Designing an antibody against a SepF homolog

Glutamate is the signature residue of this site on the cell division protein SepF homolog from Cyanophora paradoxa. It recurs along one helix, between a loop lysine and a pair of tyrosines, while another helical stretch offers an arginine among hydrophobic side chains.

Target sequence: MTFDYTNSFYNYDQYNNKKFDIVVLKPLKEEEIEYYLMQSLDALRINKAVVFNFEHIDYPLAQRILDSLAGATYALGGDKTCIREKLYFFVPKTVKLQAPNNETPSFF

Starting antibody Fv: VH: QVQLVESGGGVVRPGRSLRLSCAASGFSFSFSAMNWVRQAPGKGLEWVAYINILGSSKYYRDSVKGRFTISRDDSKNTLYLQMNSLRTEDTAVYYCARTHVSPDEETGELIRRLVWGLGTTVTVSS VL: DIVMTQSPLSLSVTPGEPASISCRSSQSSLNEDLNKYFDWYLQKPGHSPQLLIYLVSNRLSGVPDRFSGSGSGTEYTLKISRVEAEDVGVYYCMQDTDDRYTFGQGTKLEIK

Predicted starting complex, target first:
């Protein structure tokens, strides 16, 4: 999980240094939330971006998950943006995020 | 490791009340739906109640509606079952059960299963 | 309320012989997604119930391949191709419909 700098002779398989991974998560039921929250946190920890779709999750629980992911993302040096209602993009510290001026509030 | 430890069982007369508690550890309790399931002596398993993650949705088997109340305190990682107006047919071992979702190691399909405590015994008798 | 009816309620099997347990739901779902939340549990003597089969036919990791599940609609079956001594206990079917769980009555498996 950690970057290993040592003794790699790069050959054709160098795409790992340039690879940008995005994990797209869409819980279908409320009970899946714990799993997908854990997957989101694990992804951000290893510098993968997360698209989290709350489409099937009622607003109060969606806000709790959003607050948790936003807090963790901030602590890891990352950023987030609302793509649309119940659709959020979280990026790790290695990604610069440019977003429109009219963002929705992150706490609702 | 996941632990669910029930307490509050005992022997009571019909019409009395008991409050069961379930102390949870080893998982994110505040993001888990929770259940009570019971088993009368020599009988099968019987689901009793469900509470969702927020505690905003609670469901009960018909025979306990109006008498039992499921609740949760996420700050204490504790699930509760308040049992009022107890009847002899409520005699059972009561299990706390977590609704857990995880992927199958081989197929990647999400498994939805109940993860059980050891139970606490409730006896309602004259 | 949905009623899950298991048959037989008691089963006595010689070791090495097959066993079959059926479960009928009182309610057929018109929605195929709802039908697939059908599980089998084993409660060994003195233990909490443990999942064996989920989503009708999938064995949980660590469950021996002598266990298999099948079914659709209102009819479901658990089969054990060769019963072993450690298989004794009570088998339950369980259906999850709208976060309400329904268990069958249980089938007690014993060794002759």
């Amino acid at each position: 999980m950690t970057f290993d700098y040592t003794n790699s002779f790069y050959n054709y398989d160098q795409y790992n240094n340039k690879k940008f991974d995005i994990v797209v998560l869409k819980p279908l039921k409320e009970e899946e939330i714990e799993y997908y929250l854990m997957q989101s946190l694990d992804a951000l920890r290893i510098n993968k971006a997360v698209v989290f779709n709350f489409e099937h999750i009622d607003y109060p629980l969606a806000q709790r998950i959003l607050d948790s992911l936003a807090g963790a993302t901030y602590a890891l040096g990352g950023d987030k943006t609302c793509i649309r209602e119940k659709l959020y993009f979280f990026v790790p510290k290695t990604v610069k995020l440019q977003a429109p001026n009219n963002e929705t509030p992150s706490f609702f | 490791q996941v632990q669910l430890v029930e307490s509050g069982g005992g022997v009571v007369r019909p019409g009395r009340s008991l409050r069961l508690s379930c102390a949870a550890s080893g998982f994110s309790f505040s993001f888990s739906a929770m259940n009570w399931v019971r088993q009368a002596p020599g009988k099968g398993l019987e689901w009793v109640a469900y509470i969702n993650i927020l505690g905003s949705s609670k469901y009960y088997r018909d025979s306990v509606k109006g008498r039992f109340t499921i609740s949760r305190d996420d700050s204490k990682n504790t699930l509760y079952l308040q049992m009022n107006s107890l009847r002899t047919e409520d005699t059972a071992v009561y299990y706390c059960a977590r609704t857990h979702v995880s992927p199958d190691e081989e197929t990647g399909e999400l498994i939805r299963r109940l993860v059980w405590g050891l139970g606490t015994t409730v006896t309602v008798s004259s | 309320d949905i009623v899950m009816t298991q048959s037989p309620l008691s089963l006595s099997v010689t070791p090495g012989e097959p066993a079959s347990i059926s479960c009928r739901s009182s309610q057929s779902s018109l929605n195929e997604d709802l039908n697939k939340y059908f599980d089998w549990y084993l409660q060994k003597p003195g233990h909490s119930p443990q999942l064996l089969i989920y989503l009708v036919s999938n064995r949980l990791s660590g469950v021996p391949d002598r266990f298999s599940g099948s079914g659709s609609g209102t009819e479901y079956t658990l089969k054990i191709s060769r019963v072993e001594a450690e298989d004794v206990g009570v088998y339950y079917c369980m259906q999850d419909t709208d976060d309400r769980y329904t268990f069958g009555q249980g089938t007690k498996l014993e060794i002759k």

All structures and outcomes here are computed predictions, unverified by experiment. Numbering is sequential along each chain, and antibody residues are marked heavy or light.

Does the variant with heavy S28H and R112W bind better than the starting design?

Prediction: No, it performs on par. Heavy His28 keeps the backbone hydrogen bond to target Glu34 and reaches Met38. Heavy Trp112 packs against target Lys29, Glu31 and Glu32, replacing an arginine that formed a salt bridge with Glu31 but sat near the positive Lys29. Gains and losses may cancel, and neither mutation is kept.

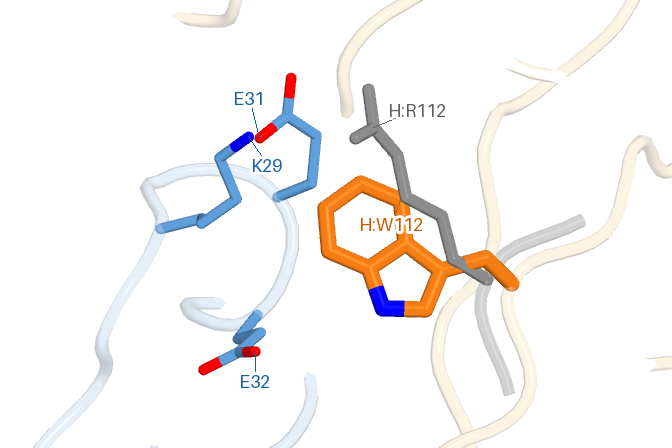
Heavy R112W, with the old side chain gray, the new one orange and target Lys29, Glu31 and Glu32 blue. Here and below, any dashes link polar atoms that lie close in one sampled model; the text counts only contacts that most of the models share.

Which way does binding move with heavy F31I and H100Y?

Prediction: Downward. Heavy Phe31 lies against target Ile33, Glu34, Leu37, Arg64 and Ile65, whereas isoleucine reaches only Glu34. Heavy Tyr100 loses the histidine's faint contact with Glu34. Losing a ring that spans both helices is a plausible cause, though not isolated here. Both mutations are dropped.

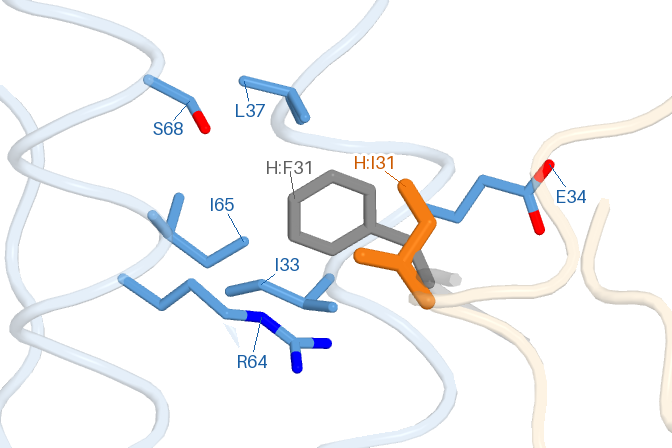
Heavy F31I beside target Ile33, Glu34, Leu37, Arg64, Ile65 and Ser68.

Does the design with heavy F31I and A33N gain or lose affinity?

Prediction: Neither; affinity is about unchanged. Heavy Ile31 makes no lasting contact, and heavy Asn33 only grazes target Glu30 and Glu31. The pose shifts, however, and new hydrogen bonds from heavy Tyr50 and Ser57 to target Glu30 may offset the missing ring. The starting design stays.

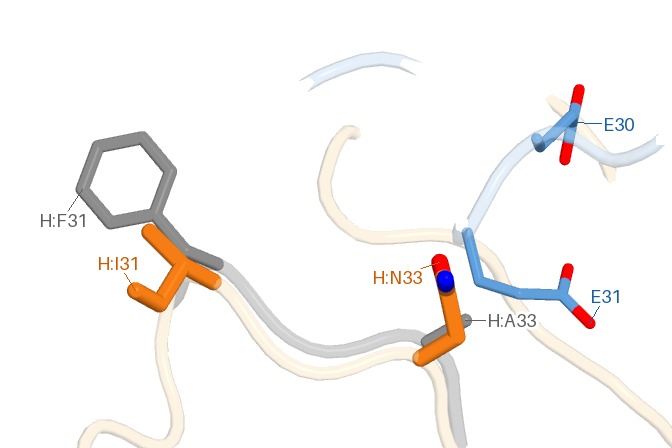
Heavy F31I and A33N near target Glu30 and Glu31, with the old binder laid onto the new pose.

Is binding increased, decreased or unchanged by heavy N52S?

Prediction: Essentially unchanged. Heavy Asn52 packs against target Glu30 and hydrogen-bonds to it, while the shorter serine hardly reaches it. A new hydrogen bond from heavy Ser30 to target Arg64 may compensate. The mutation is not kept.

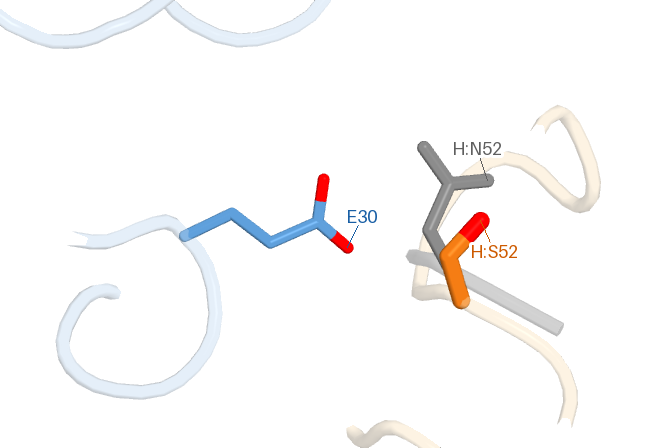
Heavy N52S beside target Glu30.

Does the variant with heavy P103F and R112Q outperform the best design so far?

Prediction: Yes, and both mutations carry forward. Heavy Phe103 rests on target Tyr35 as proline did, but offers an aromatic face. Heavy Gln112 gives up the salt bridge to target Glu31 and replaces a like-charge approach to Lys29 with a hydrogen bond. Either change could account for the gain.

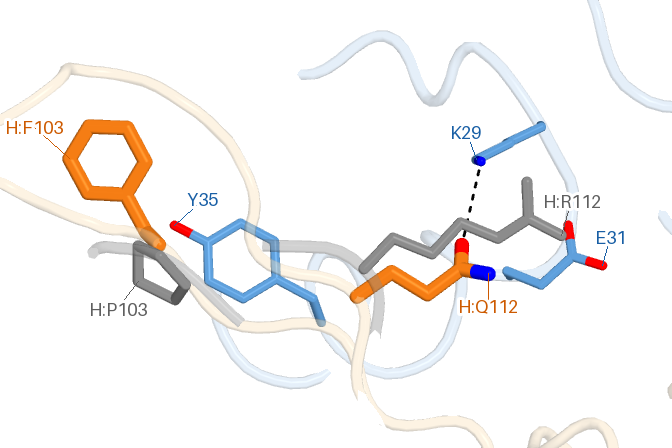
Heavy R112Q and P103F with target Lys29, Glu31 and Tyr35.

In which direction does heavy F103W move binding?

Prediction: Nowhere; it stays about flat. Tryptophan also lies against target Tyr35, while contacts elsewhere come and go. The larger ring seems to add little, and phenylalanine stays.

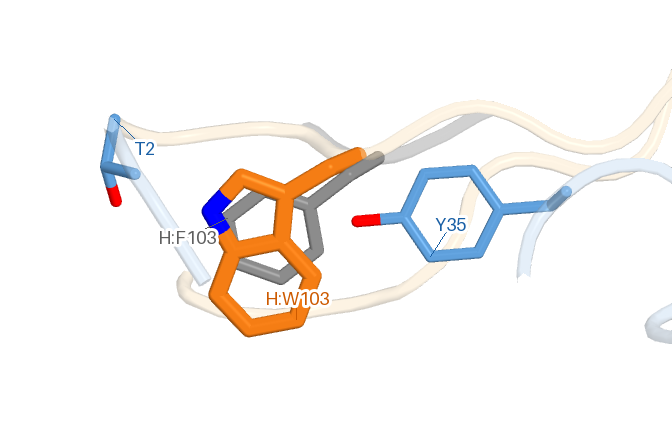
Heavy F103W with target Thr2 and Tyr35.

Is affinity gained or lost with heavy Q112W and light Y37Q?

Prediction: Lost, by a large margin. Beforehand, heavy Gln112 hydrogen-bonds to target Lys29 and light Tyr37 brushes it. The variant cannot be placed reliably on the target, so its contacts offer no explanation. Both mutations are discarded.

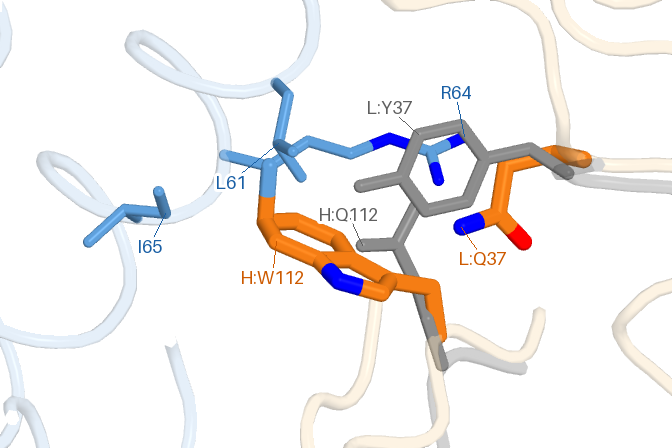
Heavy Q112W and light Y37Q, with the old binder laid onto the new pose and target Leu61, Arg64 and Ile65 drawn.

Does light Y37R leave binding increased, decreased or unchanged?

Prediction: Increased, and the mutation is kept. Where tyrosine grazed target Lys29, arginine puts a like charge nearby, which would normally be unfavorable. Light Asp99 no longer sits close to target Glu31, perhaps easing another repulsion, but the contacts do not clearly explain the gain.

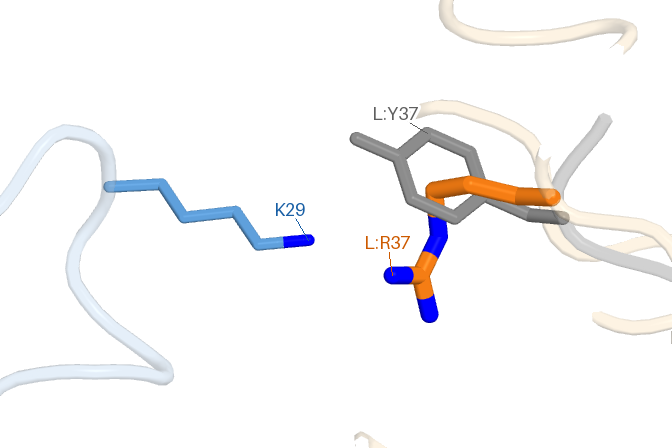
Light Y37R beside target Lys29.

Is it correct that heavy F27H with S28N improves on the best design so far?

Prediction: No, it underperforms and is set aside. Heavy His27 loses the phenylalanine's slight touch on target Glu34. Heavy Asn28 still hydrogen-bonds to Glu34, though the backbone bond is gone, and heavy Val101 leaves target Glu32. These small losses may add up.

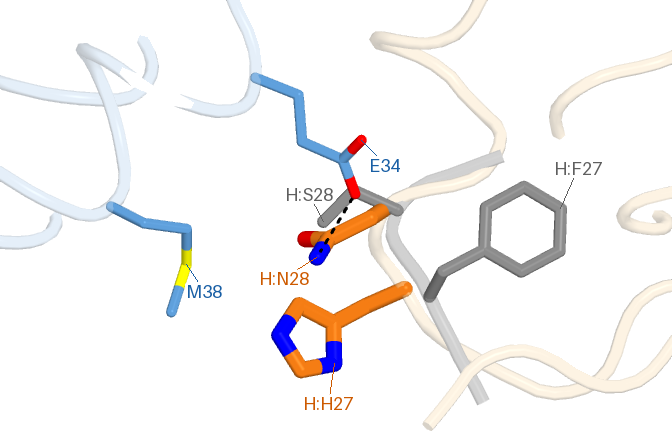
Heavy S28N and F27H with target Glu34 and Met38.

Which way does binding go with heavy A33I and S102T?

Prediction: Upward, and both are retained. Heavy Ala33 scarcely reaches target Glu31, whereas isoleucine packs against Glu30 and Glu31, presumably along their nonpolar stems. Heavy Thr102, like serine, only skims target Tyr35. The contacts point toward the isoleucine, although this design does not separate the two.

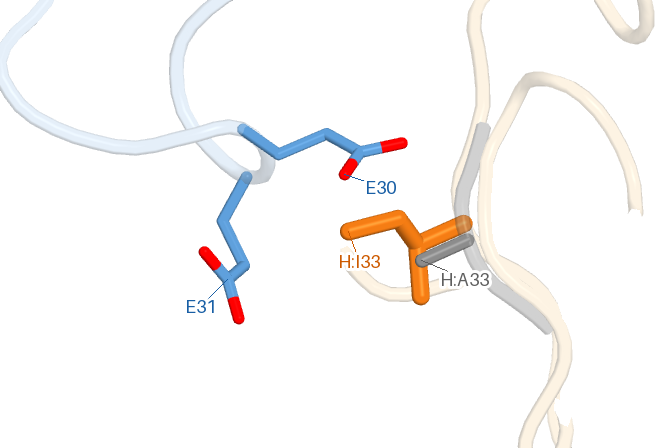
Heavy A33I beside target Glu30 and Glu31.

Does the variant with heavy I33A and F103P gain or lose affinity?

Prediction: It loses affinity. Alanine gives up the packing on target Glu30 and Glu31, while proline still meets Tyr35. Hydrogen bonds from heavy Tyr50 and Asn52 to those glutamates return, apparently without making up the difference. Neither reversion is kept.

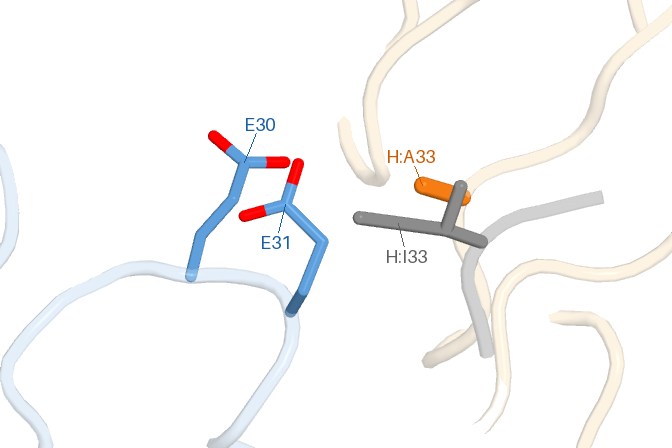
Heavy I33A beside target Glu30 and Glu31.

How should the effect of heavy S28N and T99V on binding be classified?

Prediction: Slightly increased, and both carry forward. Heavy Ser28 by now hardly touches target Glu34, and asparagine restores packing and a backbone hydrogen bond. Heavy Val99 lies against target Glu31 as threonine did. S28N fared worse alongside heavy F27H, so any benefit may depend on its surroundings.

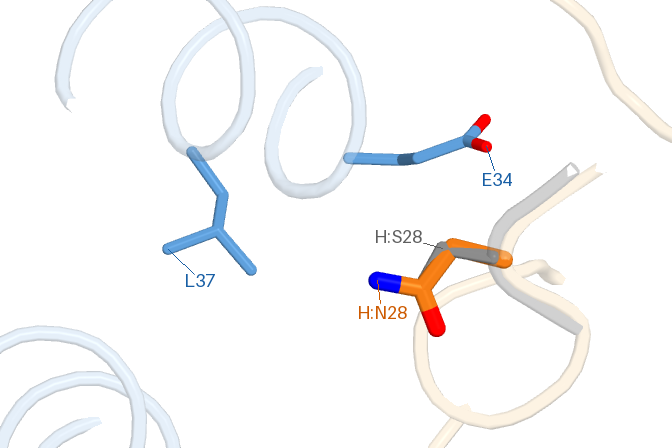
Heavy S28N with target Glu34 and Leu37.

Does the design with heavy I33A and F103A outperform the best design so far?

Prediction: No, it underperforms and is dropped. Heavy Ala33 loses hold of target Glu30 and Glu31. Heavy Ala103 still contacts target Tyr35, but with a methyl group in place of a ring. Reduced packing at either position could be responsible.

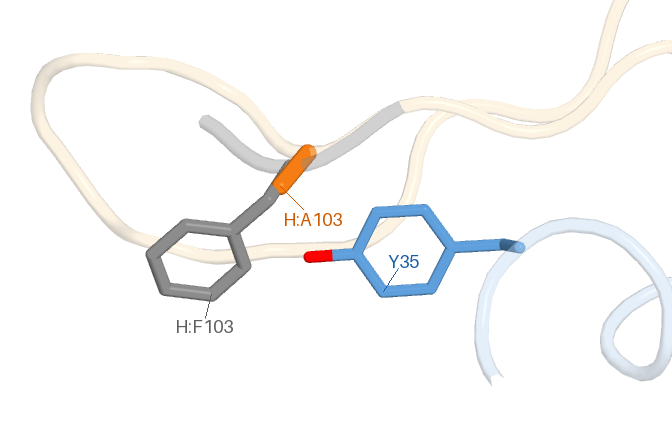
Heavy F103A beside target Tyr35.

Where does heavy V101Y take binding?

Prediction: Sharply downward. Heavy Val101 fits against target Glu31 and Tyr35, and with tyrosine no dependable pose emerges. The space is probably too tight for the ring, and valine stays.

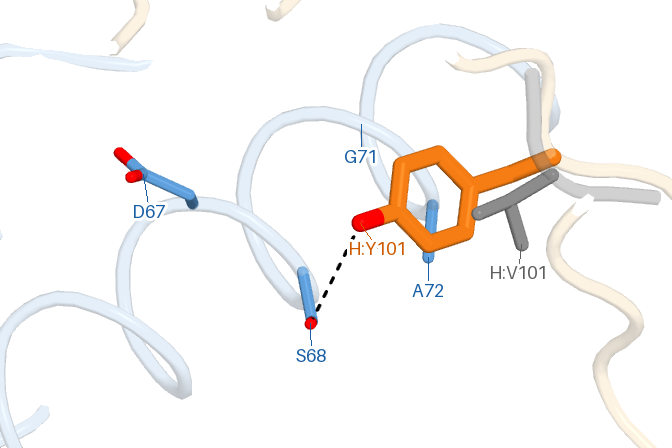
Heavy V101Y, with the old binder laid onto the new pose and target Asp67, Ser68, Gly71 and Ala72 drawn.

Do heavy F31K and F103E bring a gain or a loss of affinity?

Prediction: A large loss, and neither is kept. Heavy Phe31 spans both target helices and heavy Phe103 covers target Tyr35. With charged replacements the antibody finds no convincing placement, suggesting that at least one of these patches needs a nonpolar partner.

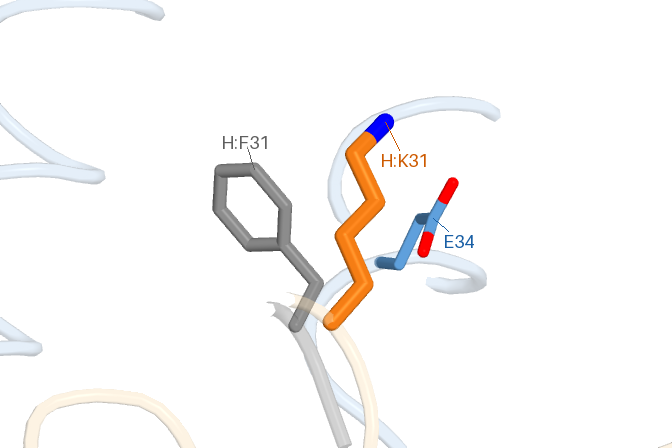
Heavy F31K, with the old binder laid onto the new pose and target Glu34 drawn.

Is binding increased, decreased or unchanged with heavy I33A and N52S?

Prediction: Greatly decreased, so both are discarded. Packing on target Glu30 and Glu31 fades to glancing contact, although heavy Tyr50 gains hydrogen bonds to them. N52S alone is neutral in the starting design, so the cause may be the lost isoleucine or the shrinking of both side chains together.

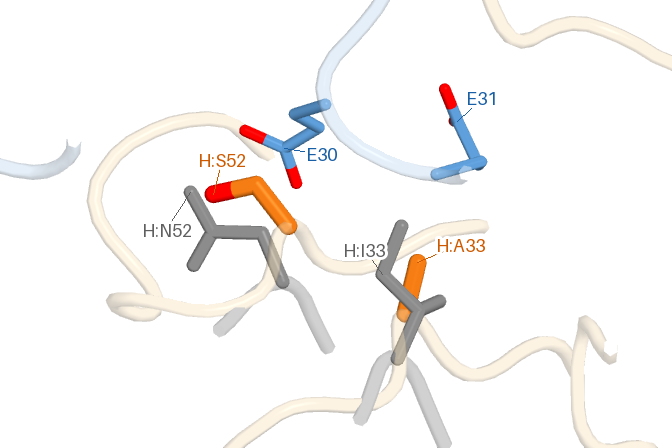
Heavy I33A and N52S beside target Glu30 and Glu31.

The best design overall carries heavy S28N, A33I, T99V, S102T, P103F and R112Q, with light Y37R. It is predicted to bind far better than the start, through a confidently modelled interface.

Final sequence: VH: QVQLVESGGGVVRPGRSLRLSCAASGFNFSFSIMNWVRQAPGKGLEWVAYINILGSSKYYRDSVKGRFTISRDDSKNTLYLQMNSLRTEDTAVYYCARVHVTFDEETGELIQRLVWGLGTTVTVSS VL: DIVMTQSPLSLSVTPGEPASISCRSSQSSLNEDLNKRFDWYLQKPGHSPQLLIYLVSNRLSGVPDRFSGSGSGTEYTLKISRVEAEDVGVYYCMQDTDDRYTFGQGTKLEIK

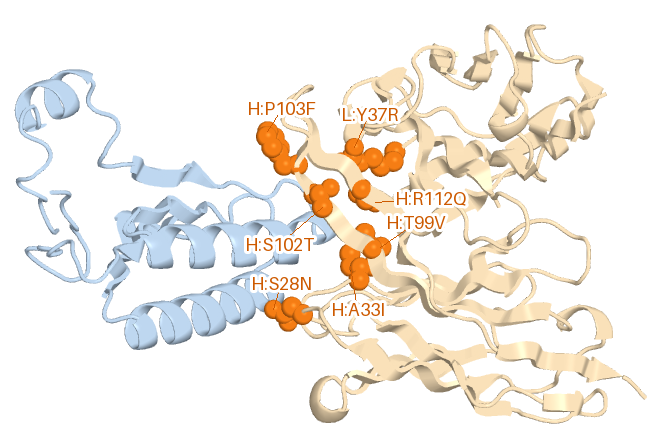
The final complex, with the target pale blue, the binder pale orange and side chains that differ from the start as orange spheres.

What does this target want from a binder?

The predictions favor close nonpolar packing, even around the glutamates. That means phenylalanine at heavy 31 across both helices, isoleucine at heavy 33 against target Glu30 and Glu31, and a compact valine at heavy 101 with an aromatic ring at heavy 103 against target Tyr35. Heavy Ile53 and Leu54 cover target Leu61, and heavy Leu110 meets the target's tyrosines.

The favored polar contacts are salt bridges from heavy Arg98 to target Glu34 and from heavy Asp74 to target Arg64, with a neutral glutamine at heavy 112 hydrogen-bonding to target Lys29. Arginine at light 37 is also favored, for unclear reasons.

Many of these preferences rest on paired mutations. With that caution, the predictions argue against a bulky ring at heavy 101, charges at heavy 31 and 103 together, and shrinking heavy 33 along with heavy 52 or 103.